The target is a Radical SAM protein from Tepidibacillus.

Target sequence: MKQVVKFVYDFRLGINIPQFDKDWEEYSTLEQSYIIDRWEQERAKIPDRIKLVEKEIMEKQELMFEMSFEEYCKVHEEIVDKASVINELNIWFRTQGEVTE

Starting nanobody, numbered sequentially along the chain: QVQLVESGGGLVQAGGSLRLSCAASGSISNIYTVGWYRQAPGKQREVVATSDSGGKPEYADSVKGRFTISRDNDKNTVDLQMNNLKPEDTADYYCRAIREGSSLGGPTYWGQGTQVTVSS

A model of the two together, with the target as the first chain:
Amino acid sequence: MKQVVKFVYDFRLGINIPQFDKDWEEYSTLEQSYIIDRWEQERAKIPDRIKLVEKEIMEKQELMFEMSFEEYCKVHEEIVDKASVINELNIWFRTQGEVTE
Amino acid sequence: QVQLVESGGGLVQAGGSLRLSCAASGSISNIYTVGWYRQAPGKQREVVATSDSGGKPEYADSVKGRFTISRDNDKNTVDLQMNNLKPEDTADYYCRAIREGSSLGGPTYWGQGTQVTVSS
Repeated sequence: MKQVVKFVYDFRLGINIPQFDKDWEEYSTLEQSYIIDRWEQERAKIPDRIKLVEKEIMEKQELMFEMSFEEYCKVHEEIVDKASVINELNIWFRTQGEVTE
Repeated sequence: QVQLVESGGGLVQAGGSLRLSCAASGSISNIYTVGWYRQAPGKQREVVATSDSGGKPEYADSVKGRFTISRDNDKNTVDLQMNNLKPEDTADYYCRAIREGSSLGGPTYWGQGTQVTVSS
């Protein structure tokens, strides 16, 4: 089967993200059915991915009470970045209806 | 809620034919695209044919000219006629209904599947 839509791995999010080259309505029902099925499989990975990132945040937080101010600030920035990853994953997790909205 | 039940699977020799049927317990006419999917052992599931709510068919290249999808509003069924079967058509076959008008998967319903084995 010809590749209808590119699912590209996002290393920061840890999941494959669909890349559309046209409006949803321009895909045939066969293409739409394929894309929906592939996205359902990727979306199902998000809860476990969030748990992993949450664990990474907790591990960093446990180390912070022993750190110098400079070390604390660096680790804090890493935690903020991981929290943004969780937020982005939650947004993708809710994406199941209106892509072109 | 819609429930889907597939039937018609079985063992057939290469070159033979089978007809799969997908019976729905609730109305699927007018707002659902119904598709047939298959998954062979160790392979990714693939859609092979779809019928939109108006009955317009679409086929994957691998089955075009050999498979025919048809919709029967009186029986509330969607059938897949499979002709000139090949060993590579061996798979579990699934019926799926997807509500039209949504992208990336509004409400969808799956059947439990029916096994097709094509021997040489």

All structures and binding effects here are computed estimates that would need confirming by experiment.

The first mutant combines T33->I in CDR1 with G105->Y in CDR3. The binder's T33 rests against target T29, while G105 only grazes target I36 and Q96. The predicted consequence is that binding improves, and both replacements are carried forward. I33 keeps the contact with T29. Y105 lies against target I36, W39, E40, T95 and Q96, hydrogen-bonds to E40 and pairs its backbone with G97. Elsewhere, binder Y32 and R99 pick up target Q32 and V99, while binder R96 loses its salt bridges to D37 and E40. A ring filling the space beside glycine is the tempting explanation, but this mutant cannot separate the two replacements.

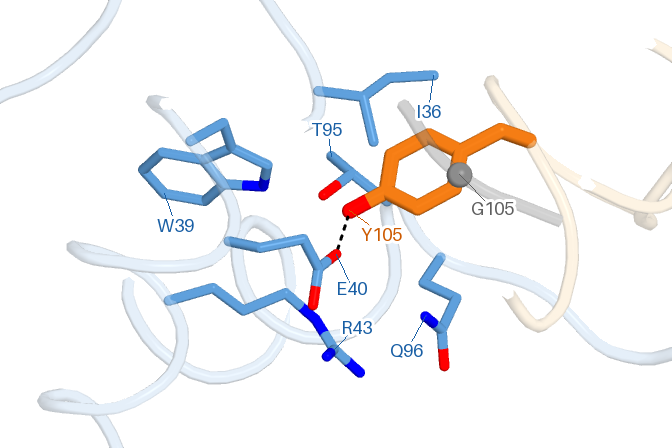
G105->Y beside target I36, W39, E40, T95 and Q96, with the old side chain gray, the new one orange and target residues blue. The close-ups each come from a single predicted structure, whose polar contacts are dashed; the text follows the consensus of the predictions, so the two can differ.

Next comes E58->D in CDR2, where the glutamate hardly reaches target S28, T29 and L30. Basically, this moves predicted binding nowhere, and E58 stays. The aspartate hydrogen-bonds to S28 and leans on L30, but a polar contact at the rim may do little more than substitute for one with water.

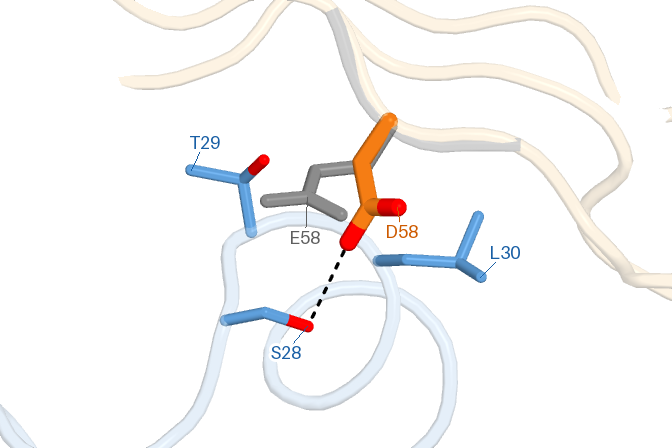
E58->D beside target S28, T29 and L30.

G106->V alters a CDR3 glycine that brushes target Q96 and G97. From what the model says, it likely diminishes binding, so the glycine is kept. The pose shifts, and the valine makes only glancing contact with target I36. Binder R96 regains its salt bridges, but S102 loses its hydrogen bonds to target E98 and R99 lets go of target V99. A branched side chain may disturb the shape CDR3 needs to follow that target loop.

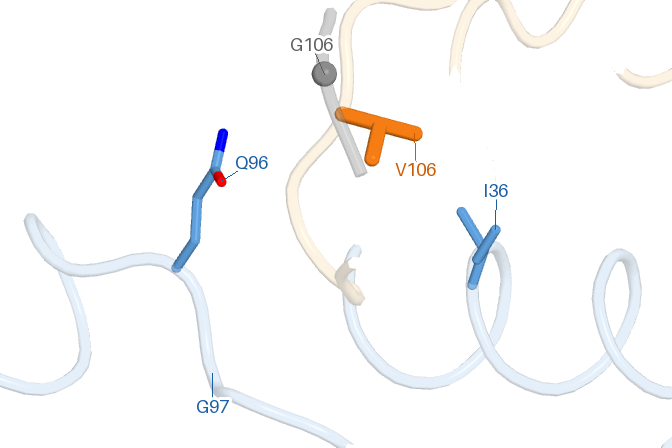
G106->V beside target I36, Q96 and G97.

S102->D changes a CDR3 serine that hydrogen-bonds to the backbone of target E98, partly through its own backbone. Carrying it, the binder is predicted to be severely impaired relative to the best design so far, and the serine stays. The model cannot place this mutant reliably, so there are no new contacts to read. Aspartate lacks serine's hydroxyl donor and brings a negative charge close to E98, and either could matter.

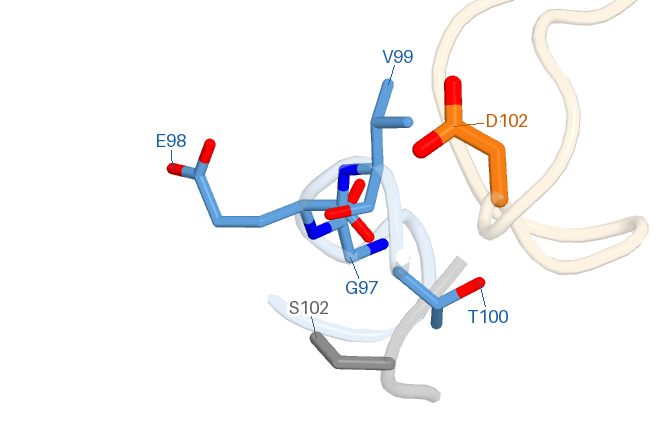
S102->D overlaid on the earlier design's pose, beside target G97, E98, V99 and T100.

E58->I is then paired with Y105->W. The binder's glutamate sits at the fringe of target S28 to L30, whereas its tyrosine is lodged among I36, W39, E40, T95 and Q96. Here the computed consequence is that binding worsens sharply, and neither replacement is kept. No trustworthy pose emerges. Tryptophan may be too bulky for the tyrosine's place, but the loss of charge at 58 could also be responsible.

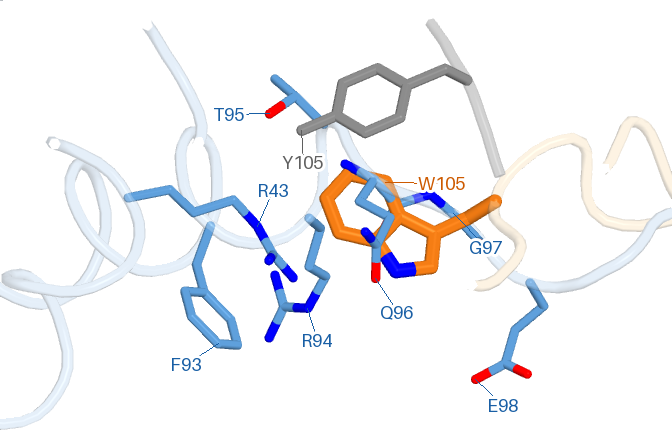
Y105->W overlaid on the earlier design's pose, beside target R43 and F93 to E98.

Another mutant joins E58->R with R99->Y, changing the same peripheral glutamate and a CDR3 arginine that lies against target V99. In essence, the pair pushes predicted binding steeply downward and is set aside. R58 touches target S28, but Y99 finds no lasting partner. Binder S102 also loses its bonds to target E98, and S103 its bond to T95, although R96 recovers a salt bridge to E40. A loosened CDR3 could explain the drop, though charge reversal at 58 cannot be excluded.

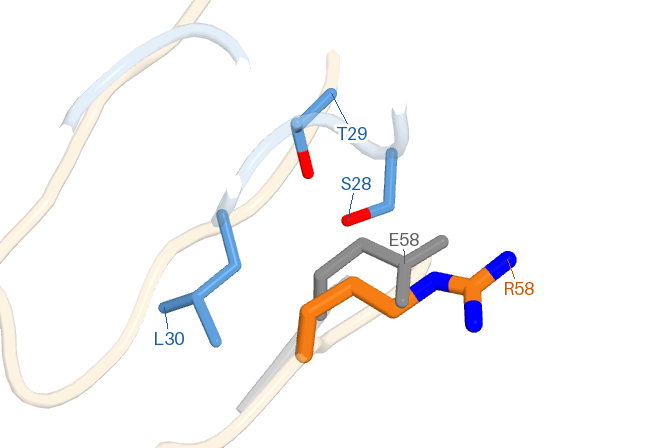
E58->R beside target S28, T29 and L30.

S103->G removes a CDR3 side chain that touches target T95 and hydrogen-bonds to the backbone of R94 and T95. According to the model, this likely enhances binding, and it joins the best design so far. The glycine only skims R94, T95 and G97, so its own contacts do not explain the gain. Perhaps dropping the hydroxyl lets the neighboring binder backbone settle more comfortably against the target.

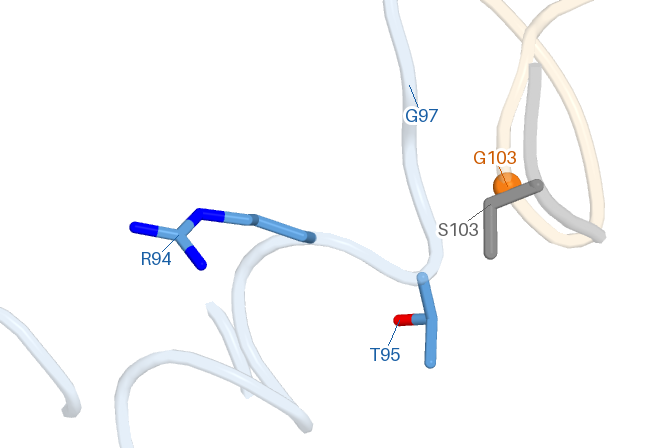
S103->G beside target R94, T95 and G97.

T50->Y and Y59->L come together in CDR2. The threonine nestles against target T29 and L30, hydrogen-bonding to T29 and to the L30 backbone, while the tyrosine scarcely meets L30. With these replacements, the binder is expected to bind far less well than the best design so far, which stands. The model finds no dependable arrangement for the complex. A large ring in the threonine's snug place is the more obvious suspect, but neither replacement is tested alone.

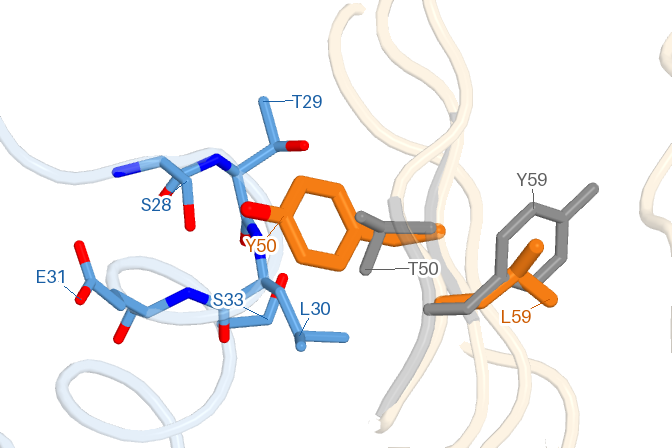
T50->Y and Y59->L overlaid on the earlier design's pose, beside target S28, T29, L30, E31 and S33.

Y105->G restores the starting residue, removing the ring that contacts target I36, W39, E40, T95 and Q96. For this reversal, the prediction is that binding worsens, so the tyrosine remains. The glycine makes only a backbone hydrogen bond to target Q96. Binder S102 and R99 lose their hold on target E98 and V99, and the return of the binder's R96 salt bridges does not compensate. This isolates a contribution from Y105, which seems both to fill its own site and to steady the rest of CDR3.

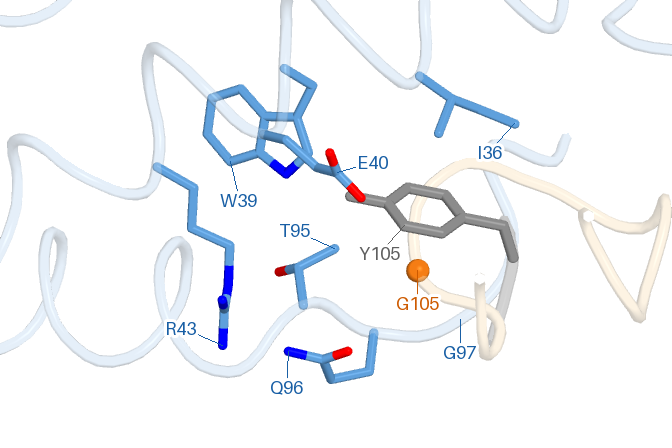
Y105->G beside target I36, W39, E40, T95, Q96 and G97.

T108->I lies further along CDR3, where the threonine makes marginal contact with target Q96. Basically, it pushes computed binding upward, and it is carried forward. The isoleucine rests on target E40, plausibly against the nonpolar stem of that side chain. The surrounding contacts rearrange too. Binder Y37 moves its hydrogen bond from the backbone of target S33 to D37, R96 bonds to S33, E58 settles on L30, and R45 gives up its salt bridge to D37. The gain may reflect this reseating as much as the added hydrophobic contact.

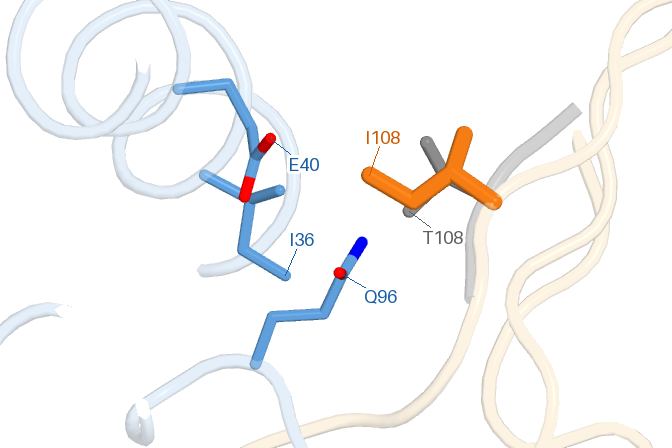
T108->I beside target I36, E40 and Q96.

In CDR1, Y32->K exchanges a tyrosine that hydrogen-bonds to target W24 and Q32 and lies against the latter. The model suggests this likely has no real effect on binding, and Y32 is retained. The lysine merely brushes target W24, T29 and Q32, while binder L104 gains a contact with F20. Either that makes up the difference, or the tyrosine's bonds are worth little.

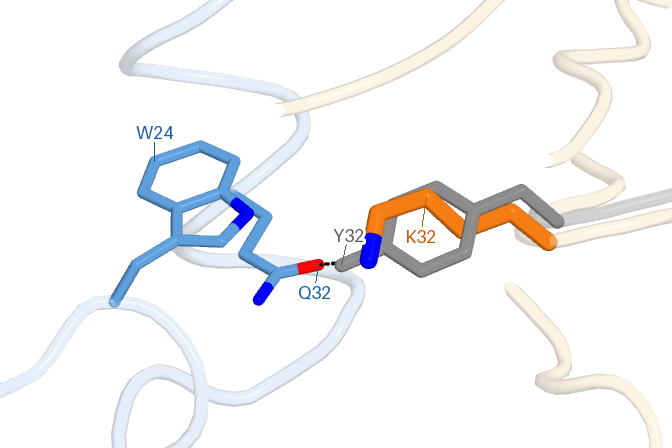
Y32->K beside target W24 and Q32.

E58->D returns in the current background, where the glutamate now rests on target S28 and L30. Carrying it, the binder is essentially unchanged in predicted binding from the best design so far, which keeps E58. The aspartate again hydrogen-bonds to S28 and touches L30, while binder Y105 loses contact with target T95. The length of this acidic side chain appears to matter little.

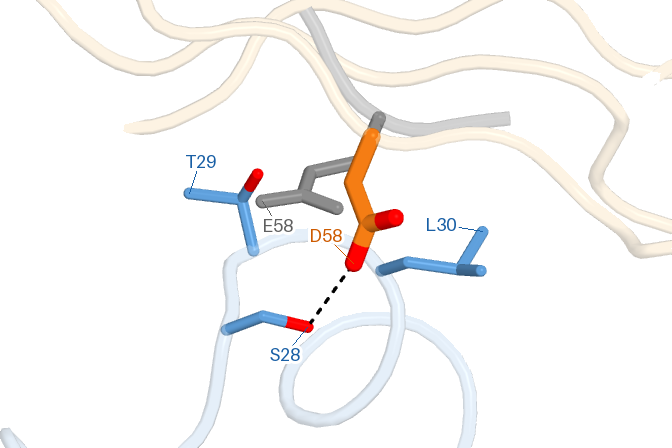
E58->D beside target S28, T29 and L30.

G103->A adds a methyl group where the binder's glycine skims target R94 and T95. The modelled consequence is that binding holds, and the glycine stays. The alanine sits against T95, and binder L104 and P107 gain contacts with target F20 and E98, but S102 and R99 lose theirs with E98 and V99. These changes seem to cancel. Since alanine is tolerated, the earlier gain at 103 may owe more to losing the hydroxyl than to glycine's flexibility.

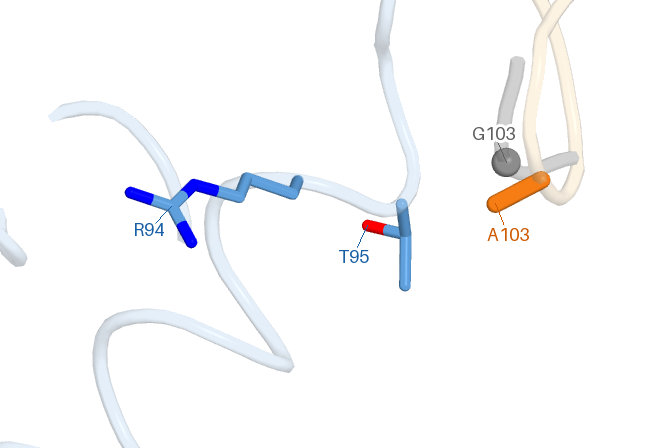
G103->A beside target R94 and T95.

Y105->N puts a short amide in place of the ring that spans target I36, W39, T95 and Q96 and hydrogen-bonds to E40. Put simply, it sends predicted binding far downward, and it is not kept. The model settles on no convincing pose. Asparagine can form hydrogen bonds, but it probably has neither the reach nor the nonpolar surface to stand in for tyrosine.

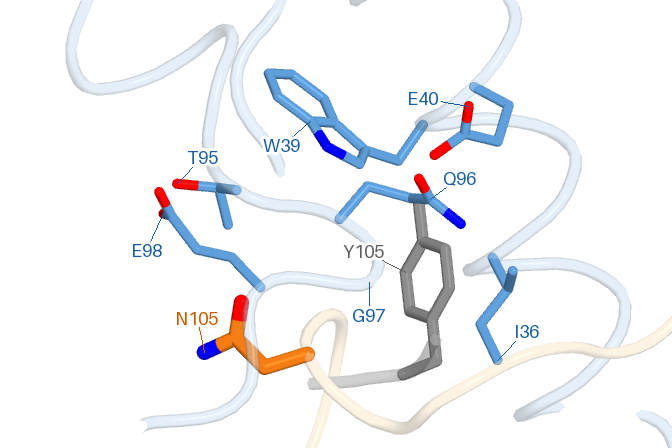
Y105->N beside target I36, W39, E40 and T95 to E98.

Y32->L offers a purely hydrophobic substitute for the binder tyrosine bonded to target W24 and Q32. From what the model says, binding likely stays about the same, and the tyrosine remains. The leucine makes no persistent contact with the target. Taken with the lysine, this suggests that position 32 contributes little, however well connected the tyrosine looks.

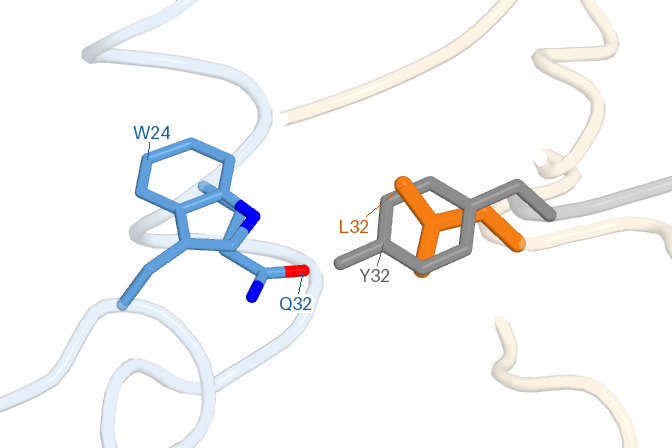
Y32->L beside target W24 and Q32.

Y32->H is combined with E58->L, changing that same tyrosine and the glutamate lying on target S28 and L30. With both, the binder is predicted to be greatly impaired compared with the best design so far, and neither is adopted. The pose shifts, neither new residue holds a steady contact, and binder T50 loses its bond to the backbone of target L30. Position 32 tolerates lysine and leucine, so suspicion falls on 58. Every mutant lacking an acid there fares badly, though each also carries a second replacement.

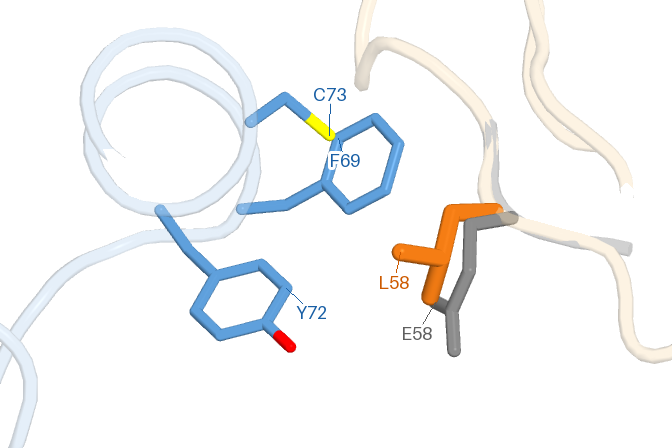
E58->L with the old binder overlaid on the new pose, beside target F69, Y72 and C73.

Y105->L substitutes a branched aliphatic side chain for the ring seated among target I36, W39, E40, T95 and Q96. The predicted consequence is that binding worsens greatly, and Y105 stays. No reliable pose is found. Hydrophobicity alone seems insufficient, and the site probably favors a flat ring whose hydroxyl can bond to E40. The contacts do not explain why glycine does less harm than leucine or asparagine.

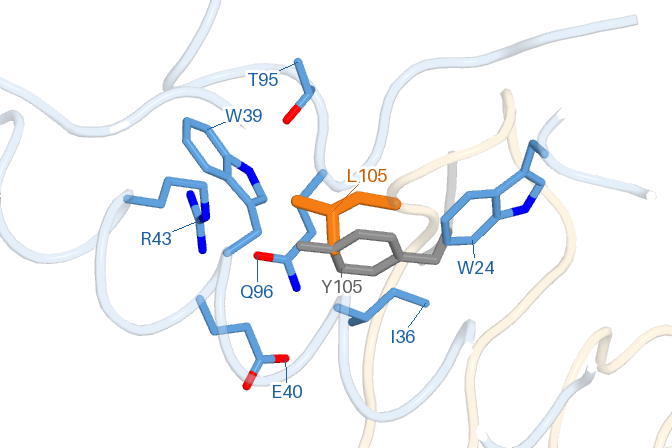
Y105->L beside target W24, I36, W39, E40, T95 and Q96.

The best design overall carries T33->I, S103->G, G105->Y and T108->I. It is predicted to bind far better than the starting nanobody, and its interface is modelled with confidence.

Final sequence: QVQLVESGGGLVQAGGSLRLSCAASGSISNIYIVGWYRQAPGKQREVVATSDSGGKPEYADSVKGRFTISRDNDKNTVDLQMNNLKPEDTADYYCRAIREGSGLYGPIYWGQGTQVTVSS

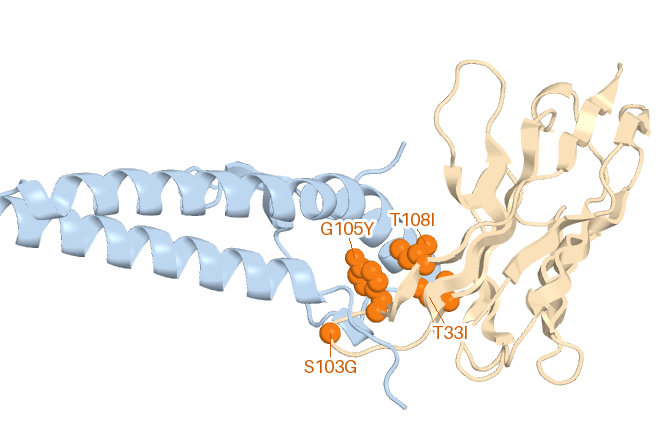
The whole final complex, with the target pale blue, the binder pale orange and side chains that differ from the start as orange spheres.

The predictions favor a binder whose CDR3 bridges the target's helical face around I36, W39 and E40 and the stretch from T95 to V99. Tyrosine at 105 is the best-supported anchor, and isoleucine at 108 adds a hydrophobic contact with target E40. Around them, the loop does best with serine at 102, glycine or alanine at 103 and glycine at 106, probably so that its backbone can pair with the target's.

Binder I33, V47 and T50 cover the patch at target T29, L30 and Y34, while Y37 and R96 meet target D37, although none of these is tested alone. Position 32 accepts lysine or leucine, and either acid serves at 58. The predictions argue against aspartate at 102, valine at 106 and giving up the tyrosine at 105, and less certainly against bulk at 50 or losing the acid at 58 or the arginine at 99. Salt bridges are a poor guide on this acidic surface, since several mutants regain them and still fall in predicted binding.